Engineer: A histidine sits among the greasy side chains of this site, on an alpha/beta fold hydrolase from Erwinia persicina.

The target sequence is: MSYIAEGKVPLVIMLHGLLMDGKSWRNNGLIALFSPCFHVVCPDLLGHGESEKPPVPELYTQKNQASSIVKIMDELGYEKAHVIGYSSGAWAALGLLNHHPERLHSVVLGGWDLKNGLPETPEGKLSFDMFMSYATSTAPELTDGLSLDDQKSVRCLFNELRKYSEKKRSFISL

The starting 81-residue minibinder is: SKRKRFVIIIKDEDEDEDEDEEERVVGRLKDGKKVRLKIINNDDEEYDDEDKIVIIVLENKEATKEELEFIKEILKELAEQ

Computed backbone of the complex, before any changes:
Amino acid sequence: MSYIAEGKVPLVIMLHGLLMDGKSWRNNGLIALFSPCFHVVCPDLLGHGESEKPPVPELYTQKNQASSIVKIMDELGYEKAHVIGYSSGAWAALGLLNHHPERLHSVVLGGWDLKNGLPETPEGKLSFDMFMSYATSTAPELTDGLSLDDQKSVRCLFNELRKYSEKKRSFISL
Amino acid sequence: SKRKRFVIIIKDEDEDEDEDEEERVVGRLKDGKKVRLKIINNDDEEYDDEDKIVIIVLENKEATKEELEFIKEILKELAEQ
């Protein structure tokens, strides 16, 4: 009596930070690290990479980003996923935790201050212009060749990150 | 949802001194970072051990290779359930 059985490989969704895209997870080796045991999916967030870049602020809400990820899961046939988020990707993963907790096995949050969100400076919470200046000085490859239209779309997402408040999180308290 | 939330916190060693009373140190990485666990649930409600969310928080500016391997192993264990 011979027997072959296959199970569905669990899903890991990796969410990149501002000015990045899904290919960054290949470049830093995380796809290779996880792909032996997981179905790895690396979306480009709205306004980034090969995704649409509408300069329409209301499309960039945390809830809308979470809904877009759920749509990917539905198209792939997964009821639940592991989600790894960096910076704006961690913020989007919190959107899943807040609005679709039933769709998550786990969430990994890196590069995002759960208490404060974007950093405070002596002149107030980090502005987009300050962020772009910092990005240009520390990682110019992320801003080189970025068109004015692309910057408008990144600004839309940045503005939603800037709204982040600990008081709006459902059950996460760190 | 009434899902039990397991929060795993990985901090730099120097930040150990401001520990939340609800956190427990459950392990240590080779670089000296402590692994802390915090469990968040509603005390009044029925608990289903198979219906949980694991939340892993990296409080360092950059995740080290050791931290990423540790996270992968955690996720593998969850996938086996």

How do they meet?

Analyst: Binder residues 54 to 58 pair with the target strand running from His105 to Leu109. A binder helix lies across target Leu30, Leu33, Phe34, Phe38 and that histidine, His82. All structures and outcomes here are computed by comparing predicted complexes, and none is measured.

Engineer: The starting design is our template. The first mutant carries K52R, I53T, I55L and K76E. Lys52 grazes the target, both isoleucines touch target Leu97, and Lys76 rests on target Cys37 and Phe38.

Analyst: The modelled interaction gets much weaker, with no reliable pose. Threonine may offer too little nonpolar surface for Leu97, but any of the four could contribute.

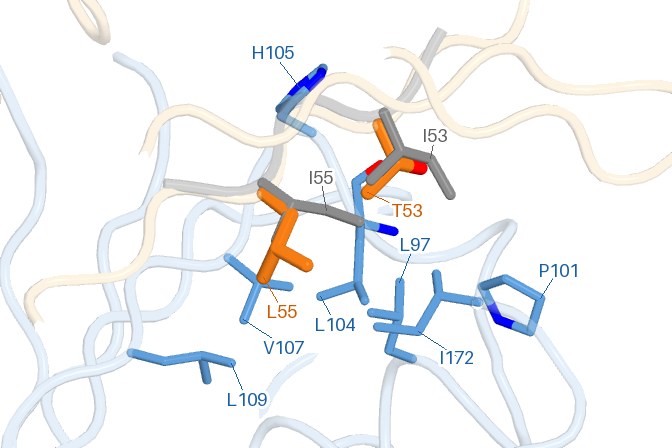
Binder I55L and I53T near target Leu97, Pro101 and Val107, with old side chains gray, new ones orange and target residues blue. Each close-up shows one of several predicted models, with close polar atoms joined by dashes; the description keeps to bonds found in a majority of the models.

Engineer: What about I9V, I55M, K72N and L75E? Ile9 has no steady contact. Ile55 meets target Leu97 and Val107, Lys72 meets Leu33 and Phe34, and Leu75 meets Phe38 and His82.

Analyst: A far weaker modelled interaction follows, and the binder's placement is uncertain. Glu75 would press a charge against an aromatic patch, which is probably costly.

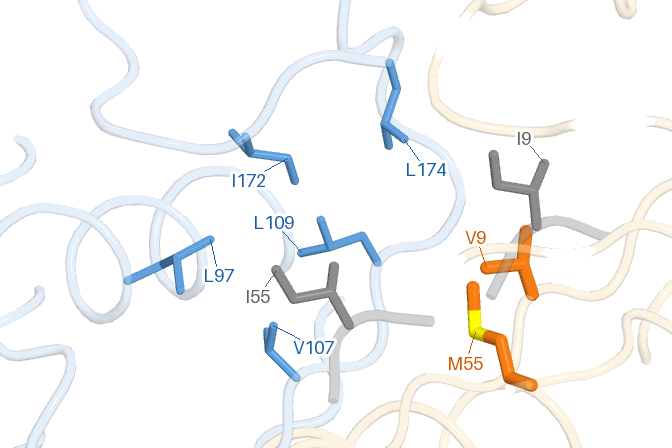
I55M and I9V, overlaid on the template's pose, near target Leu97, Val107 and Leu174.

Engineer: Take D51N, I53Y, E69R and I71H. Asp51 and Glu69 only brush the target, while Ile53 contacts target Leu97 and Pro101, and Ile71 contacts target Val108.

Analyst: This weakens the modelled interaction sharply, leaving no trustworthy pose. Tyrosine and histidine bring rigid, partly polar rings that may not fit where isoleucines sit.

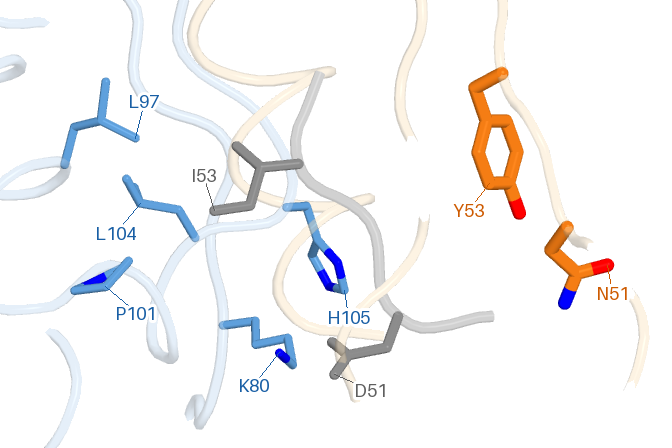
I53Y and D51N, overlaid on the template's pose, near target Lys80, Leu97 and Pro101.

Engineer: And I55V with K61P? Ile55 lies against target Leu97 and Val107, and Lys61 is a loop residue without a steady partner.

Analyst: The modelled interaction gets weaker. Val55 keeps Leu97 but loses Val107, and Pro61 skims target Tyr86 and Gly111. Binder Arg3 also loses its hydrogen bonds to the target backbone, although binder Glu50 gains one. The cost may come from this wider shift, and neither swap can be singled out.

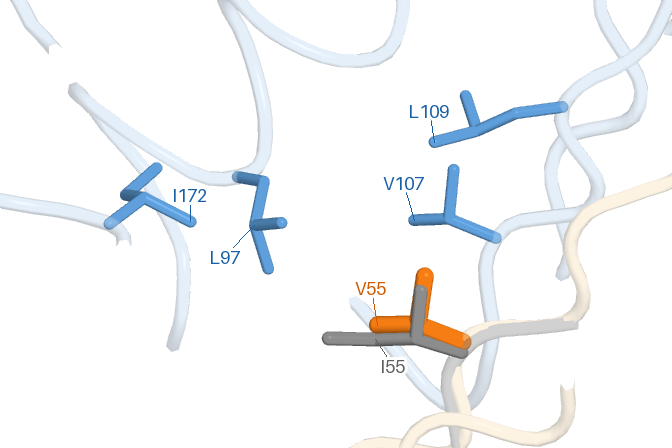
I55V beside target Leu97, Val107 and Leu109.

Engineer: Next come V54F, I56Y, L58V and A79K. The first three positions hydrogen-bond to the target strand through their backbones, with Ile56 and Leu58 also covering target Val108. Ala79 touches target Pro10.

Analyst: The modelled interaction is much weaker, and no pose is dependable. Two large rings could crowd the paired strands and pull their backbone bonds apart.

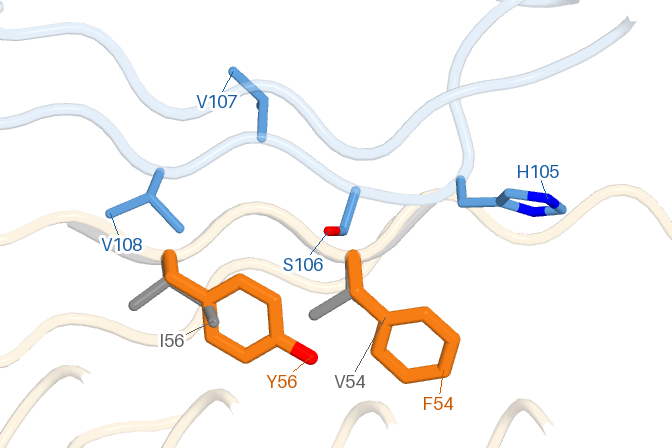
I56Y and V54F along target His105, Ser106, Val107 and Val108.

Engineer: How about R3E, L58V, E69Q and A79M? Arg3 bonds to the backbone of target Pro101 and Leu104. Leu58 sits on target Val108, Glu69 grazes target Leu33, and Ala79 meets target Pro10.

Analyst: The binder finds no clear position, and the modelled interaction weakens greatly. Glutamate cannot donate arginine's hydrogen bonds, and valine has less reach than leucine, so either might matter.

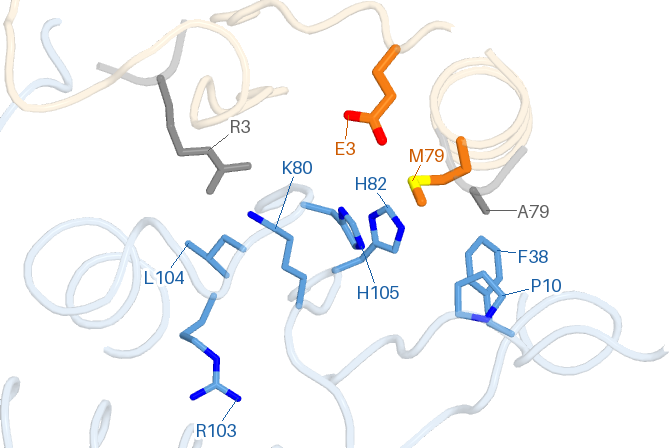
R3E and A79M, overlaid on the template's pose, near target Pro10, Lys80 and Leu104.

Engineer: Consider R5I, I55T, I56A and V57L. On the target, Arg5 and Ile55 touch Leu97, Ile56 touches Val108, and Val57 touches Leu114.

Analyst: Again the modelled interaction is far weaker, without a credible pose. Threonine and alanine remove hydrophobic bulk from the middle of the pairing strand, a plausible cause.

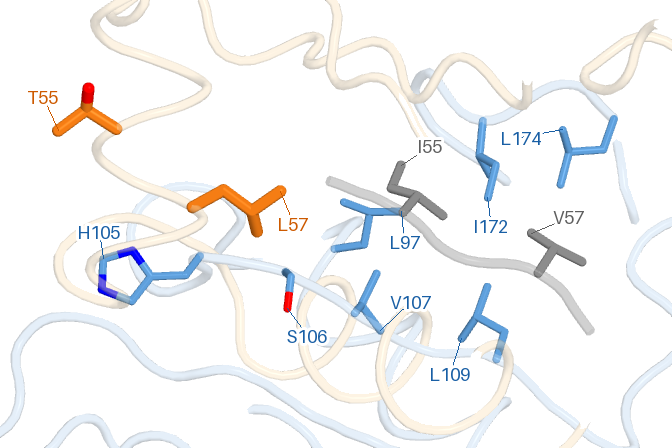
V57L and I55T, overlaid on the template's pose, near target Leu97, Val107 and Leu109.

Engineer: What happens with K61P and L68Y? Lys61 has no regular contact, and Leu68, on the helix, leans on target Leu30.

Analyst: The modelled interaction gets stronger, so this becomes the template. Tyr68 spans target Leu30 and Phe34, while Pro61 only brushes the target. Binder Ile55 picks up target Phe171, and binder Glu69 settles on target Leu33. The ring's broader coverage is a likely reason, though proline may help by stiffening its loop.

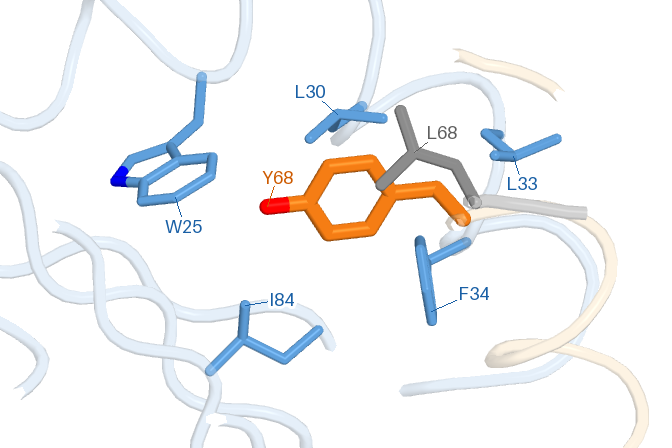
L68Y beside target Trp25, Leu30, Leu33 and Phe34.

Engineer: Now R5Y and L75M. Arg5 lies on target Leu97, and Leu75 on target Phe38 and His82.

Analyst: Together they strengthen the modelled interaction, and both enter the template. Tyr5 lies against target Phe171 and Ile172. Met75 keeps leucine's partners and adds target Phe34 and Ile84, perhaps because its flexible, unbranched chain reaches further into the patch. The two contacts just gained by binder Ile55 and Glu69 fade, while binder Ile53 gains target Leu104 and binder Ile71 gains Phe34.

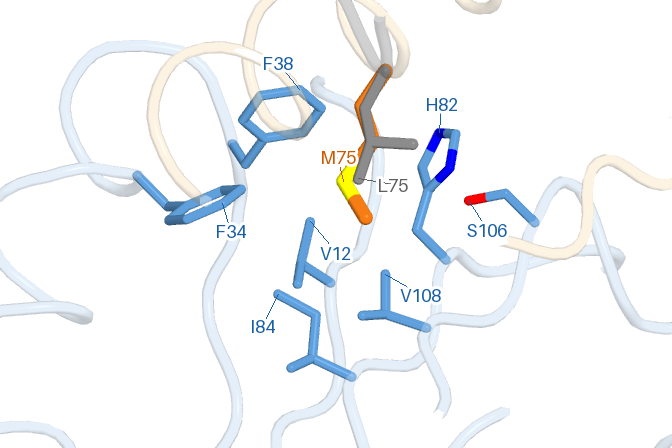
L75M among target Phe34, Phe38, His82 and Ile84.

Engineer: Then Y5F, I55L, I56E and L58N? Tyr5 covers target Phe171 and Ile172, Ile55 meets target Leu97 and Val107, and Ile56 and Leu58 share target Val108.

Analyst: The modelled interaction becomes much weaker, with no convincing pose. Glutamate and asparagine would be hard to bury against Val108, and both favor strands less than the residues they replace.

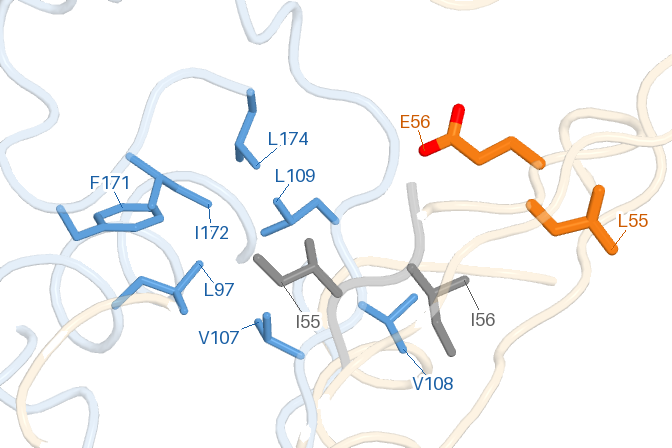
I55L and I56E, overlaid on the template's pose, near target Leu97, Val107 and Val108.

Engineer: Another mutant has I40E, N42E, M75L and L78D. Ile40 contacts target Ile172, which Asn42 grazes. Met75 fills its aromatic patch, and Leu78 touches target His82.

Analyst: That gives a weaker modelled interaction. Glu40 adds hydrogen bonds to target Ser173, Glu42 reaches target Phe171, and Asp78 stays on His82. But Leu75 loses target Phe34 and Ile84, and binder Ile71 loses Phe34 too. The new polar bonds apparently don't repay the lost packing or the cost of shielding charges from water.

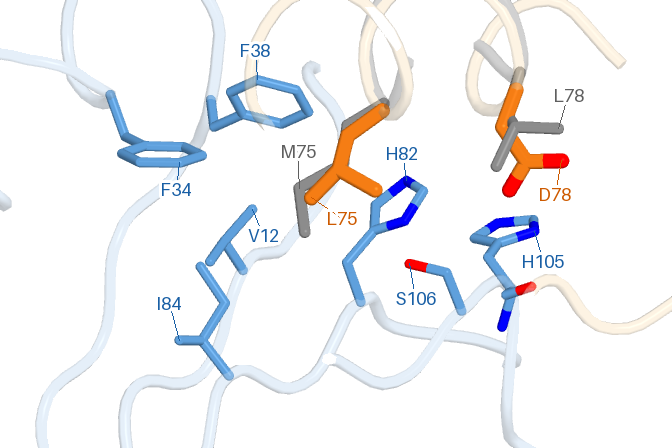
M75L and L78D near target Phe34, Phe38, His82 and Ile84.

Engineer: What of D51E, I53F, V54A and E69M? Asp51 forms a salt bridge with target Lys80. Ile53 touches target Leu97, Pro101 and Leu104, Val54 pairs with target His105 and Val107, and Glu69 skims target Leu33.

Analyst: The modelled interaction weakens substantially. Glu51 keeps the bridge and Met69 rests on Leu33. However, Phe53 leaves Pro101 for target His105 and Ser106, and Ala54 loses the backbone bond to His105. A bulky ring beside a poor strand former may fray this end of the pairing.

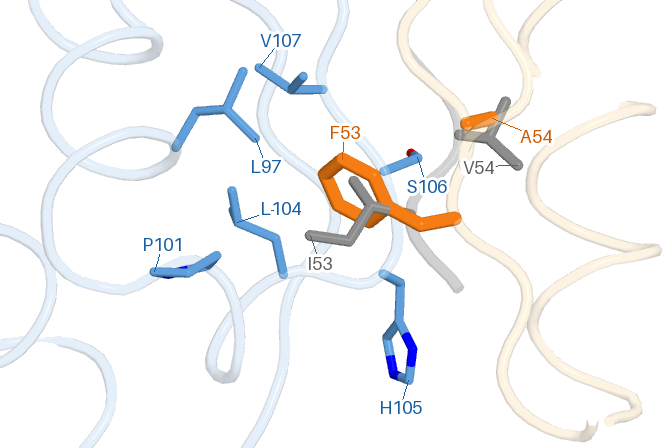
I53F and V54A near target Leu97, Pro101, His105 and Val107.

Engineer: Suppose V7A, D51P, L58E and M75L. Val7 touches target Leu174, Asp51 bridges to target Lys80, Leu58 covers target Val108, and Met75 reaches target Phe34, Phe38, His82 and Ile84.

Analyst: The modelled interaction comes out far weaker, and the pose is unresolved. Three swaps shrink or charge a hydrophobic contact, and proline may distort the strand, so several explanations fit.

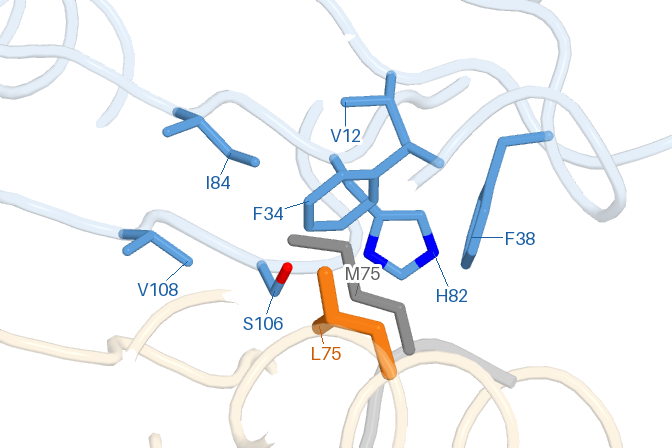
M75L near target Phe34, Phe38, His82 and Ile84.

Engineer: And S1G, D51Q, I71V and A79D? Ser1 has no steady contact, Asp51 holds target Lys80, Ile71 meets target Phe34 and Val108, and Ala79 meets target Pro10.

Analyst: A stronger modelled interaction results, and all four join the template. Gln51 trades the salt bridge for a hydrogen bond to the backbone of target Pro101. Val71 keeps both partners, and Gly1 stays free. Asp79 retains Pro10 and hydrogen-bonds to target His82. A short carboxylate plausibly suits that histidine, though the credit can't be divided.

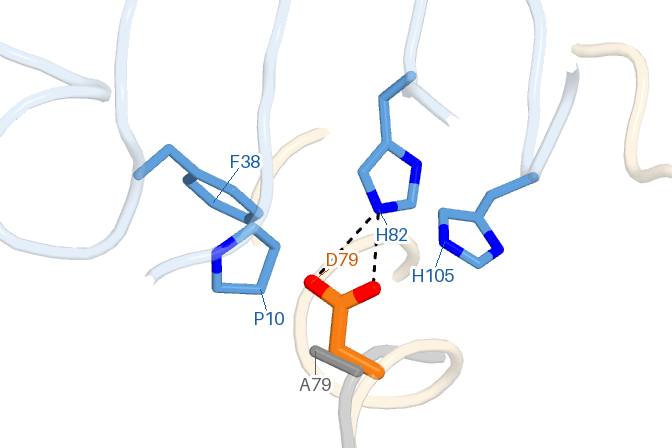
A79D beside target Pro10, Phe38 and His82.

Engineer: Next are P61Y and K72A. Pro61 brushes target Tyr86 and Gly111, and Lys72 lies across target Leu33 and Phe34.

Analyst: The modelled interaction is essentially unchanged, so the template stays. Tyr61 makes the same faint contacts, and Ala72 keeps only Phe34. Binder Gln51 and Val54 gain contacts with target Glu102 and Ser106, respectively, which may offset the loss.

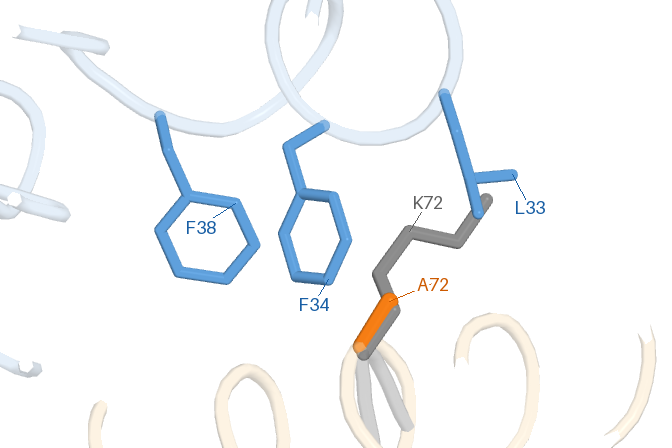
K72A beside target Leu33, Phe34 and Phe38.

Engineer: How do I9T, V25E, I55V and E80S fare? Only Ile55 has steady partners, target Leu97 and Val107.

Analyst: They make the modelled interaction stronger and are carried into the template. Val55 keeps both partners, and the other three remain out of steady contact, so the contacts don't explain the gain. I55V also appeared in a mutant predicted to be weaker, which suggests that the surrounding sequence matters.

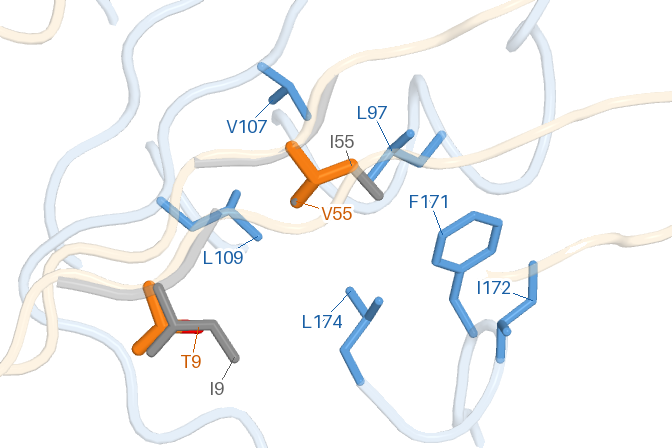
I55V and I9T near target Leu97, Val107 and Leu174.

Engineer: What about N42E and L78V? Asn42 now has no steady partner, and Leu78 rests on target His82.

Analyst: There is no real change in the modelled interaction, and neither is kept. Glu42 grazes target Phe171, and Val78 still reaches His82, so a smaller side chain seems sufficient there.

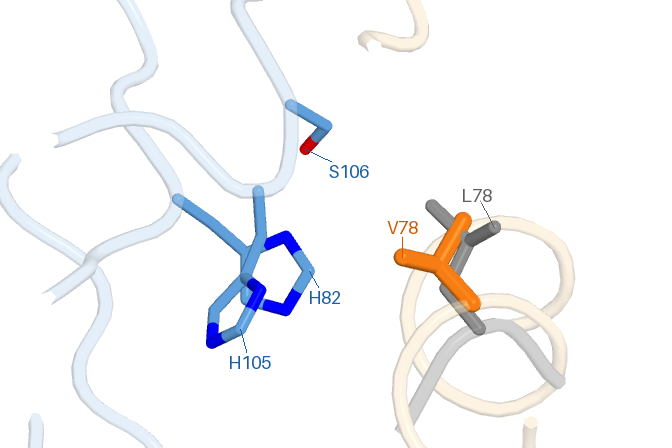
L78V near target His82, His105 and Ser106.

Engineer: And V26I with N41E? Neither old residue consistently touches the target.

Analyst: The modelled interaction holds level, and the template stands. Neither new residue makes a steady contact, which probably explains it.

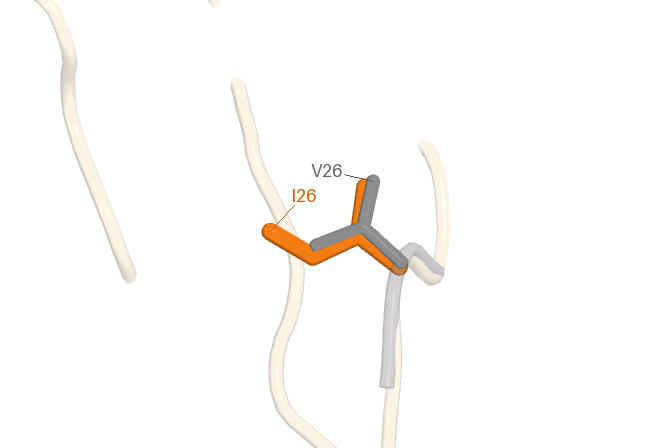
V26I, with no target residue close enough to be drawn.

Engineer: Which design comes out best overall?

Analyst: The template reached with I9T, V25E, I55V and E80S. It also carries S1G, R5Y, D51Q, K61P, L68Y, I71V, L75M and A79D. Its interface is confidently predicted, and its modelled interaction is far stronger than at the start.

Its sequence is: GKRKYFVITIKDEDEDEDEDEEEREVGRLKDGKKVRLKIINNDDEEYDDEQKIVVIVLENPEATKEEYEFVKEIMKELDSQ

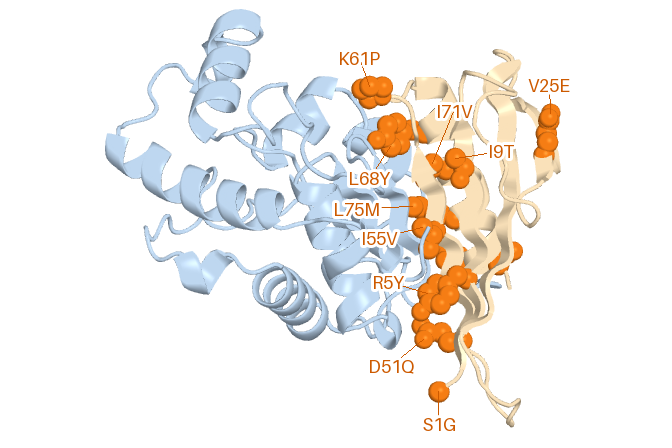
The final complex, with the target pale blue, the binder pale orange and side chains that differ from the start as orange spheres.

Engineer: So what does this target want from a binder?

Analyst: The predictions favor a strand that pairs with target His105, Val107 and Leu109, with branched hydrophobic side chains at binder positions 53 to 58 covering target Leu97, Val108 and Leu114. Beside it, they favor tyrosine at binder position 5 against target Phe171 and Ile172.

On the binder helix, they favor tyrosine at 68, a small hydrophobic residue at 71 and methionine at 75, all converging on target Phe34. Hydrogen bonds fit at the rim, from binder Asp79 to target His82 and from binder Gln51 to the target backbone.

They argue against large rings at binder positions 53, 54 and 56, and against polar or charged residues at 56, 58 and 75. Every swap came with others, so each of these preferences is an inference.